# Fitting a nanobody to a Neisseriaceae DNA-binding protein

How do you grip a surface that mixes oily side chains with groups that like water? Our site, on a DNA-binding protein from the Neisseriaceae, has tyrosine-rich strands flanked by loops bearing both hydrophobic and acidic residues. Covering the oily parts pays, but burying a polar group without a partner costs energy.

Target sequence: MKNKNMKKHITDLRNALYNHDLTVASEEDSPAFPAMWTLSHPYFTLPMTIAFYNVNDISVIPLHESFGCYLMEQPEISLYFTKTNRHSWQRDLTVFIKTLMQYIHSTEAKRDKVVRKDI

Starting nanobody: EVQLVESGGGLVEAGGSLRLSCVASGLIKRLALMAWFRQVPGQEREFVSHIIWFHGFTYYADSVKGRFTISRDNAKNAMYLQMNELKPDDTAVYYCAASTPIPSGSTKPEYYEFWGQGTQVTVSS

Modelled complex:
Amino acid sequence: MKNKNMKKHITDLRNALYNHDLTVASEEDSPAFPAMWTLSHPYFTLPMTIAFYNVNDISVIPLHESFGCYLMEQPEISLYFTKTNRHSWQRDLTVFIKTLMQYIHSTEAKRDKVVRKDI
Amino acid sequence: EVQLVESGGGLVEAGGSLRLSCVASGLIKRLALMAWFRQVPGQEREFVSHIIWFHGFTYYADSVKGRFTISRDNAKNAMYLQMNELKPDDTAVYYCAASTPIPSGSTKPEYYEFWGQGTQVTVSS
Repeated sequence: MKNKNMKKHITDLRNALYNHDLTVASEEDSPAFPAMWTLSHPYFTLPMTIAFYNVNDISVIPLHESFGCYLMEQPEISLYFTKTNRHSWQRDLTVFIKTLMQYIHSTEAKRDKVVRKDI
Repeated sequence: EVQLVESGGGLVEAGGSLRLSCVASGLIKRLALMAWFRQVPGQEREFVSHIIWFHGFTYYADSVKGRFTISRDNAKNAMYLQMNELKPDDTAVYYCAASTPIPSGSTKPEYYEFWGQGTQVTVSS
């Protein structure tokens, strides 16, 4: 409700994550961030935290006409929405999810290398 | 850890220009925000500008808008502050600062985790 102007795009993001078995396990507001999602996956256990910020004024708690988000564990995996890029949103979202999934698979392969050497 | 090293300070006449540099090293993969602050002796550190490390989006204090430009060089892991039309009131020690998360108080120095040692800028009349 507080982020009414971005409700559709936040819903798109949540649905795109869900379509890749990533669910929002918890949502937090903190003094340091406007919003934060902790993600969970049925098979992958690595930490996955999406932090949100306002692209135009990151000191403002509520997101208004635009937002950005990034994976706290690897911040170059990031996505934003503004009026100037509204026509590329679905493509940008698709690229974000693809990049996130590549990161998850690569990171899990490194973590499981010793445990999963007989596969 | 992250280490920040500033350079480029000096003495310049009013109306002149300087370019400050800050090179980041160490565990820099998680950096989200880098900033310039400045401090005059006896005063608190004042926000000058910041840049979102991964997008390059920038914010400026009103007192420097139009005169200062912050930028990033990905290949060098460096941040710059181009300072034009310098005024005596710009005289200060300039500090590079960085944070792994983007803090809600991004203009307040207490929300930044890492700091350089500072570089002196002196603008003469």

Numbering is sequential along each chain, with no antibody scheme applied. All mutations are in the nanobody, and each round builds on the best design so far, the current lead. Every structure and binding outcome here is a computer prediction, not a measurement.

Round 1. We begin with K29R+T107V. In CDR1, K29 only grazes target Q74, P75 and E76, while T107 in CDR3 has no lasting contact. It would seem that the pair leaves predicted affinity about where it was, so the starting design stays. R29 rests against target Q74, and V107 still finds no partner.

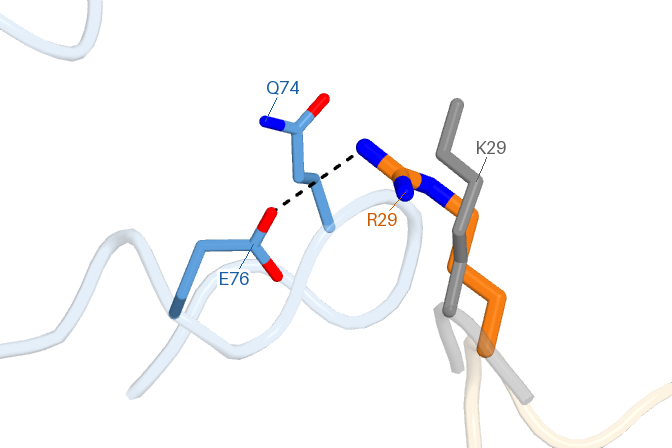
K29R beside target Q74 and E76, with the old side chain gray, the new one orange and target residues blue, as in all close-ups. In every panel, a dashed line is a polar contact in that particular model; the text counts only contacts that most of the models share.

Round 2. In H50A+S104Y, CDR2's H50 starts out against target I58, and CDR3's S104 touches target A32, sharing a backbone hydrogen bond with it. The new form is predicted to perform far better and becomes the current lead. A50 gives up its contact, while Y104 lies against target V60 and I61. Covering these hydrophobic residues with a ring plausibly helps, though removing the histidine may too.

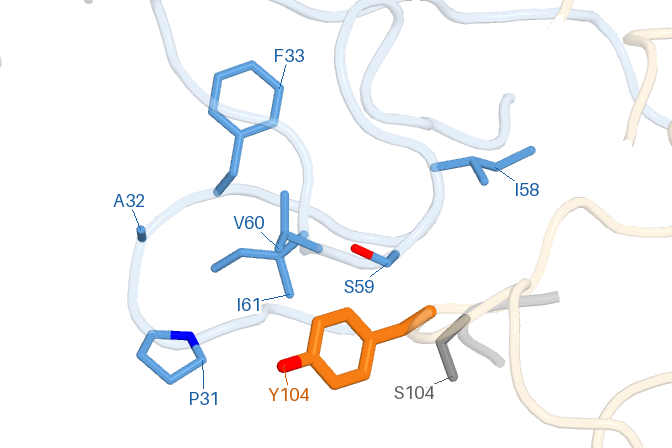
S104Y with target P31, A32, F33 and I58 through I61.

Round 3. R30Y+F54E changes R30, which hydrogen-bonds to the backbone of target M72, and F54, which nestles among target Y53, Y70, P75 and S78. Predicted binding is far weaker than the current lead's. No reliable pose emerges. Putting a carboxylate in a largely aromatic pocket is probably costly, but the arginine is lost at the same time.

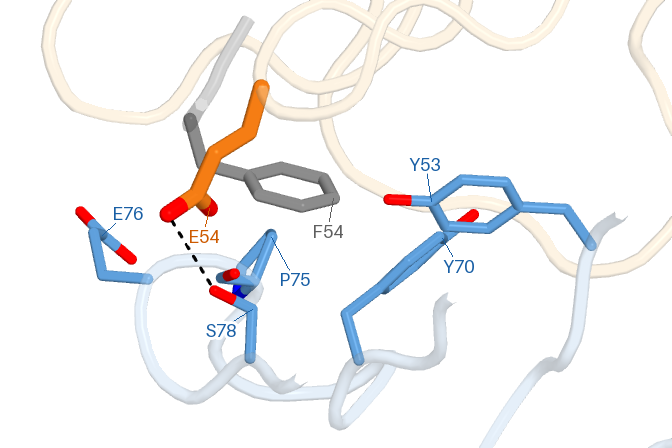
F54E with target Y53, Y70, P75, E76 and S78.

Round 4. R30M+I52K+P103M replaces the same arginine, along with I52, which leans on target Y53, and P103, which brushes target I58. With these mutations, modelled binding weakens sharply. K52 still meets target Y53 and M103 remains marginal, but M30 lacks the hydrogen bond, and the nanobody's F54 loses target Y53, Y70 and S78. A charge beside that aromatic cluster may unsettle it.

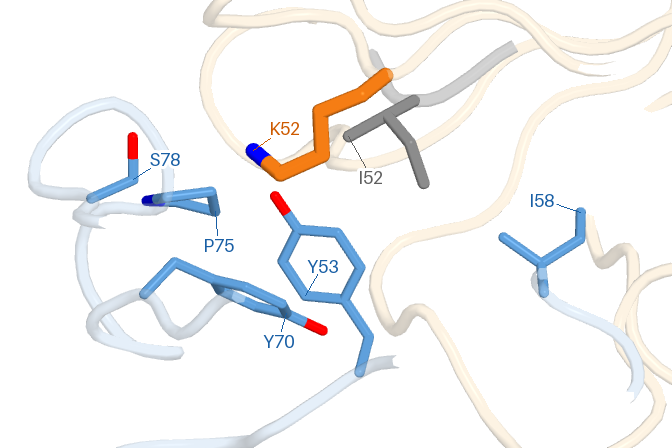
I52K with target Y53, I58, Y70, P75 and S78.

Round 5. Next comes H55I+P101L. H55 hydrogen-bonds to target Y53 and S78 and touches Y80, while P101 skims target Y70 and M72. Think of this as a predicted upgrade to binding, and our new lead. I55 keeps only the contact with target Y80, L101 settles on target M72, and the nanobody's G105 gains backbone hydrogen bonds to target I58 and S59. Together, these gains apparently outweigh the histidine's lost bonds.

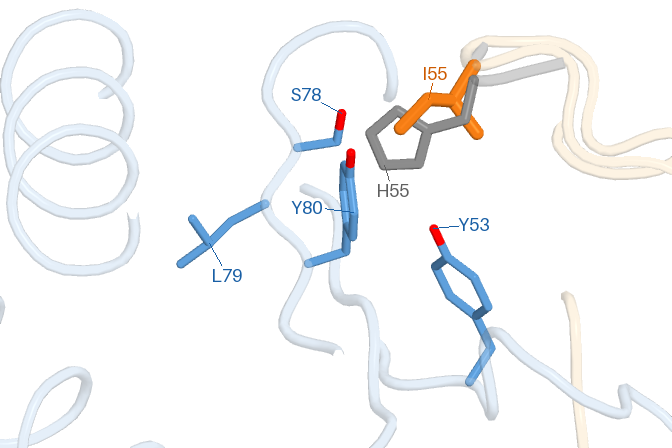
H55I with target Y53, S78, L79 and Y80.

Round 6. A50V+I102T+S106A alters A50, which hardly reaches target I58, and two CDR3 residues. I102 contacts target Y53, I58 and Y70, with a backbone hydrogen bond to Y70, and S106 pairs its backbone with target I58. The variant looks like a far worse binder in the prediction. Its placement is uncertain. A smaller, polar threonine may fill the hydrophobic space at 102 poorly, though it is not tested alone.

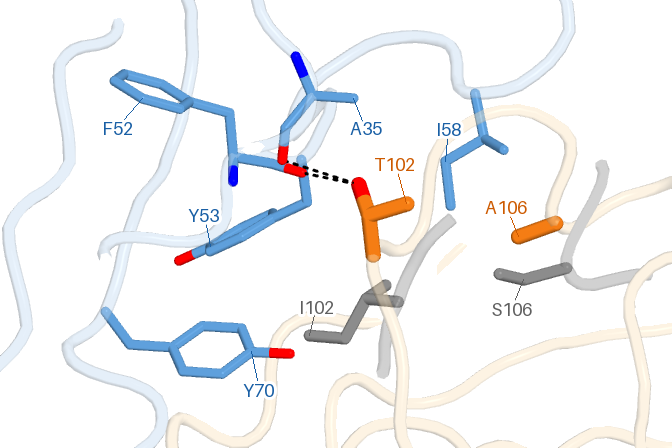
I102T and S106A with target A35, F52, Y53, I58 and Y70.

Round 7. Y104H+G105V replaces the tyrosine on target V60 and I61 and the glycine bonded to the backbone of target I58 and S59. It would seem that computed affinity hardly moves, and the lead stays. H104 contacts target F33, A35, I61 and P62, while V105 touches target S59 without the backbone bonds. Nanobody L33 and I102 lose target I58 as F47 gains it, so the gains and losses may cancel.

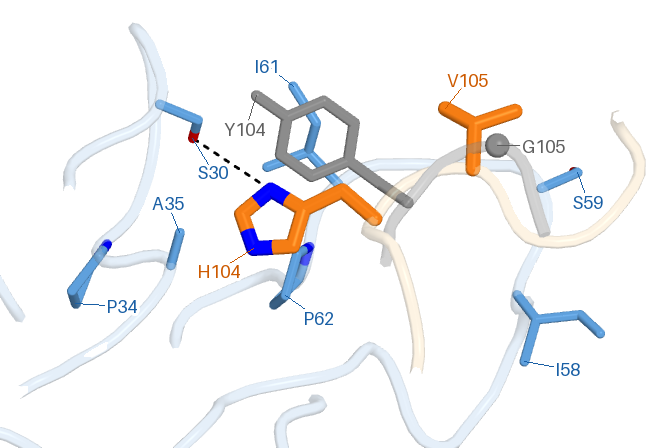
Y104H and G105V with target S30, P34, A35, I58, S59, I61 and P62.

Round 8. T100W+P103Y+Y104N again swaps the tyrosine on target V60 and I61, plus T100 and P103, which just graze target Y70 and I58, respectively. This form is predicted to perform on a par with the current lead, which we keep. Neither new ring makes more than a glancing contact, and N104 retains target I61. In this setting, position 104 apparently need not be aromatic.

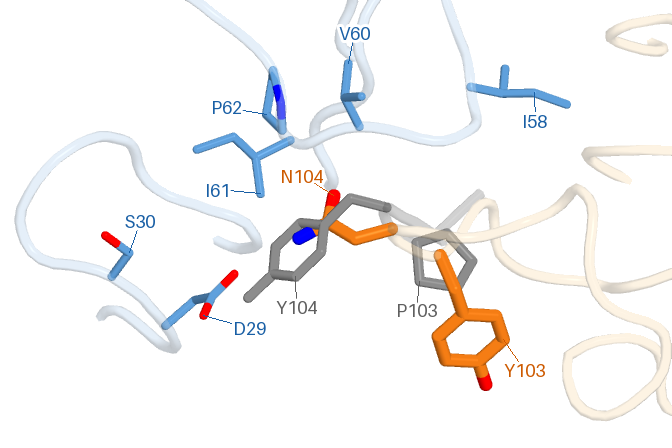
Y104N and P103Y with target D29, S30, I58, V60, I61 and P62.

Round 9. In S99N+T107V+Y111E, the CDR3 residues S99 and Y111 have no regular partner, while T107 now sits against target S59. Predicted binding is stronger, making this the lead. N99 and E111 stay off the interface, but V107 adds target I58. Nanobody L101 reaches target M36, and Y104 shifts from target V60 toward P34 and the backbone of F33, while G105 loses its hydrogen bonds. Valine may suit 107 now that it meets the target, unlike in round 1, though the other mutations could act indirectly.

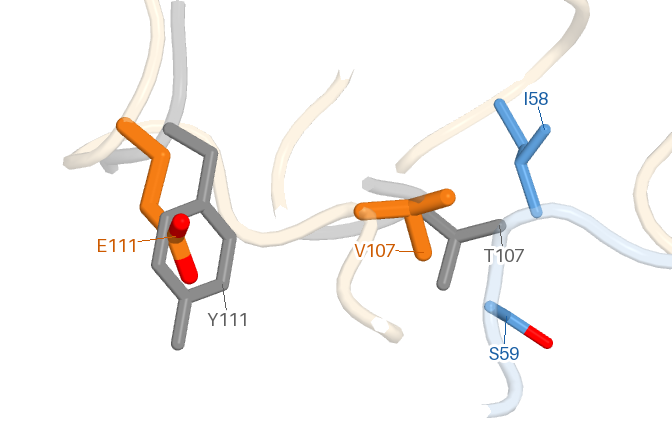
T107V and Y111E, shown with target I58 and S59.

Round 10. I55E+Y59V+I102W changes I55 on target Y80, I102 among target Y53, I58 and Y70, and CDR2's Y59, which lines target V55 through I58 and hydrogen-bonds to the V55 backbone. With this trio, predicted binding falls steeply. No dependable pose remains. Glutamate brings charge to a hydrophobic contact, valine cannot offer tyrosine's hydroxyl, and tryptophan may be too large.

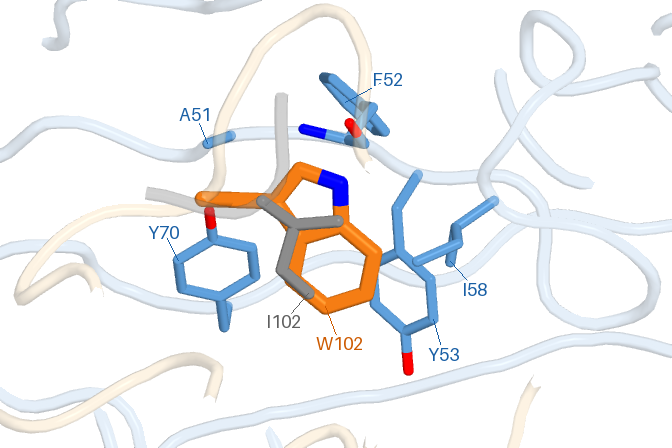
I102W, laid onto the earlier design's pose, with target A51, F52, Y53, I58 and Y70.

Round 11. A32L+P103R replaces the nanobody's A32, which touches target Y70, and P103, at the fringe of target I58. Think of it as a large downgrade to predicted binding. L32 adds target P75 and R103 forms a salt bridge with target E28, yet L101 loses target M36 and Y104 loses its hold on target F33 and P34. The new contacts may come at the price of displacing CDR3.

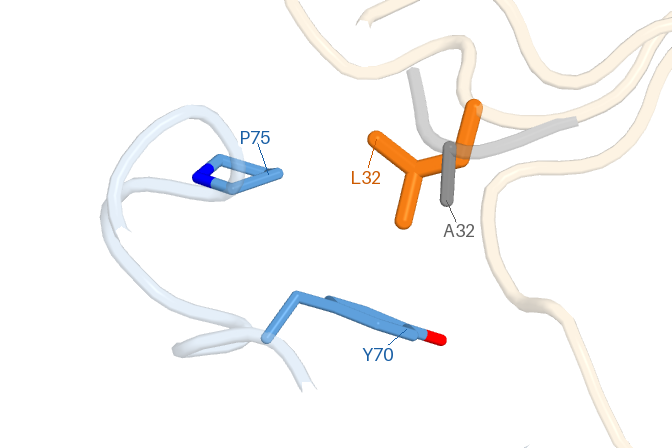
A32L with target Y70 and P75.

Round 12. I52F+I102P+Y104S changes both isoleucines on target Y53, along with Y104, now spread across target P34, A35, I61 and P62 and hydrogen-bonded to target S30 and F33. The variant looks like a much poorer binder computationally. It finds no convincing pose. Proline lacks a backbone NH and constrains the loop, serine covers little surface, and phenylalanine may crowd its neighbors; any could contribute.

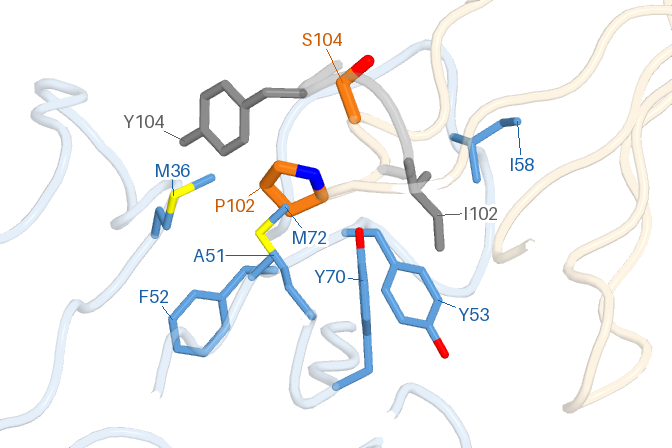
Y104S and I102P, laid onto the earlier design's pose, with target M36, A51, F52, Y53, I58, Y70 and M72.

Round 13. In F54Y+S106G, F54 starts against target Y70, P75 and S78, and S106 shares a backbone hydrogen bond with target I58. It would seem that the pair leaves predicted affinity far lower. Y54 loses target S78, G106 loses the backbone bond, and the nanobody's R30 no longer bonds to target M72. The extra hydroxyl may not fit, or glycine may loosen the loop.

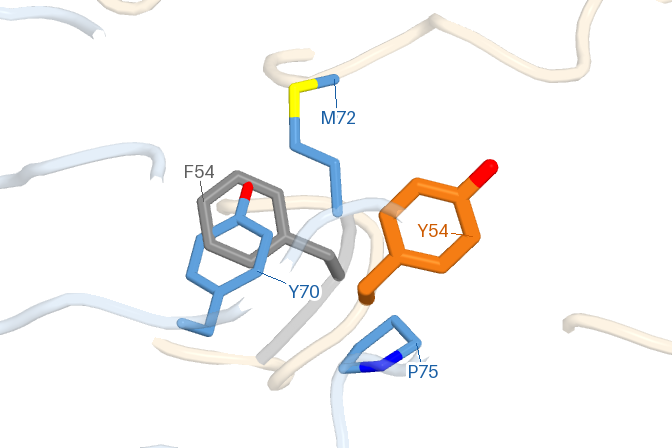
F54Y, with the old binder laid onto the new pose, beside target Y70, M72 and P75.

Round 14. G105L+S106H enlarges G105, now only skimming target I58 through I61, and S106, the backbone partner of target I58. This form is expected to perform far worse than the current lead. L105 gains nothing, H106 touches target I58 without the hydrogen bond, and Y104 slips off target P34 and A35. Valine was tolerated at 105 earlier, but this bulkier pair may distort the loop.

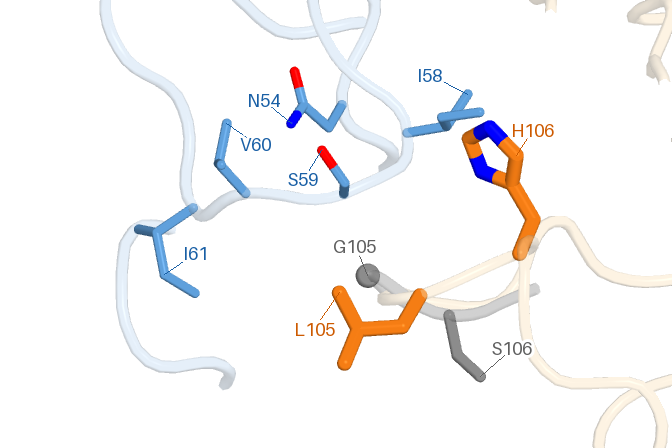
S106H and G105L with target N54 and I58 through I61.

Round 15. Y59A+G105L pairs that same glycine mutation with removal of the ring lining target V55 through I58. Predicted binding is much weaker. The variant cannot be placed with confidence. Losing the tyrosine's surface and hydrogen bond is a likely cause, though G105L may share the blame.

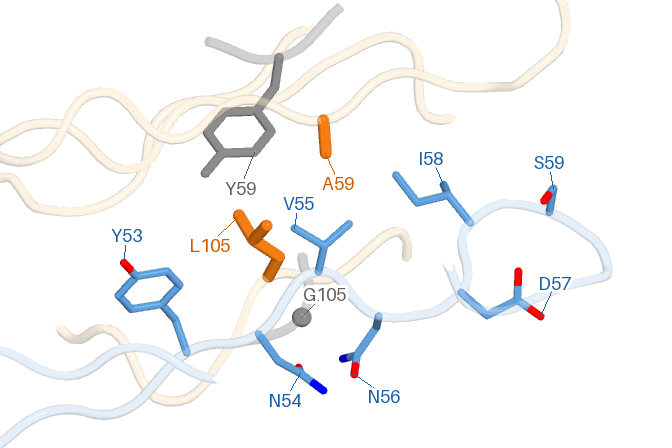
Y59A and G105L with target Y53 through S59.

Round 16. I55L+F57L+Y104L puts leucine in place of I55 on target Y80, F57 on target V55 and Y80, and the hydrogen-bonding Y104. With these mutations, modelled binding weakens. L55 keeps its partner, but L57 scarcely reaches target V55 and loses Y80. L104 retains target A35, I61 and P62 without the hydrogen bonds. Hydrophobicity alone seems insufficient to replace these rings together.

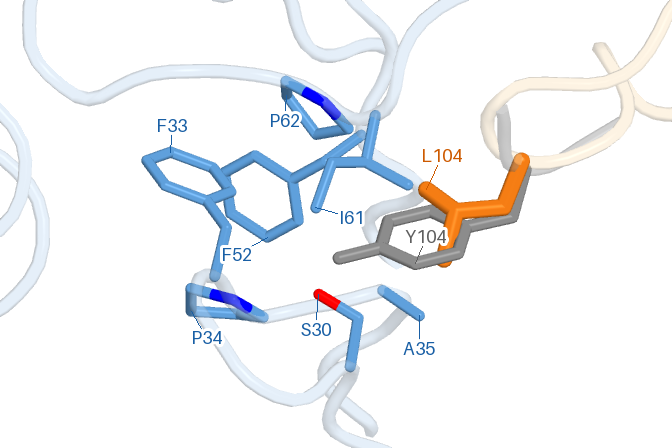
Y104L with target S30, F33, P34, A35, F52, I61 and P62.

The best design is the round 9 lead, carrying H50A+H55I+S99N+P101L+S104Y+T107V+Y111E. It has a confidently modelled interface and is predicted to bind far better than the start.

Final nanobody: EVQLVESGGGLVEAGGSLRLSCVASGLIKRLALMAWFRQVPGQEREFVSAIIWFIGFTYYADSVKGRFTISRDNAKNAMYLQMNELKPDDTAVYYCAANTLIPYGSVKPEEYEFWGQGTQVTVSS

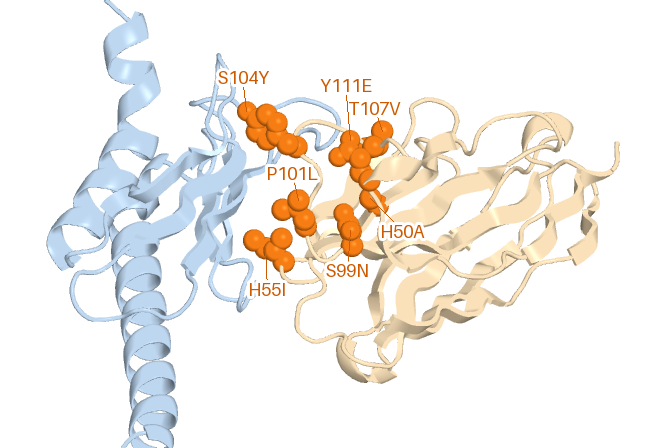
The final complex, with the target pale blue, the nanobody pale orange and side chains that differ from the start as orange spheres.

What does this target want? Mutations always came in groups, so individual preferences are inferences. The predictions favor a hydrophobic center, with nanobody I52, F54 and I102 covering target Y53, Y70 and I58. Around it, they favor aliphatic side chains at 55, 101 and 107, a small residue at 50, and rings at 57 and 59. Tyrosine at 104 offers broad contact, although histidine and asparagine were tolerated in an earlier lead. The hydrogen bonds worth keeping run from nanobody R30, Y59 and S106 to the target backbone, and from the backbone of I102 to target Y70.

The predictions disfavor combinations that put charge at 52, 54 or 55, replace I102 or S106, shrink Y59, or put leucine at 105. They also give little reason to add bulk at 100 or 103, where even a new salt bridge came with weaker predicted binding.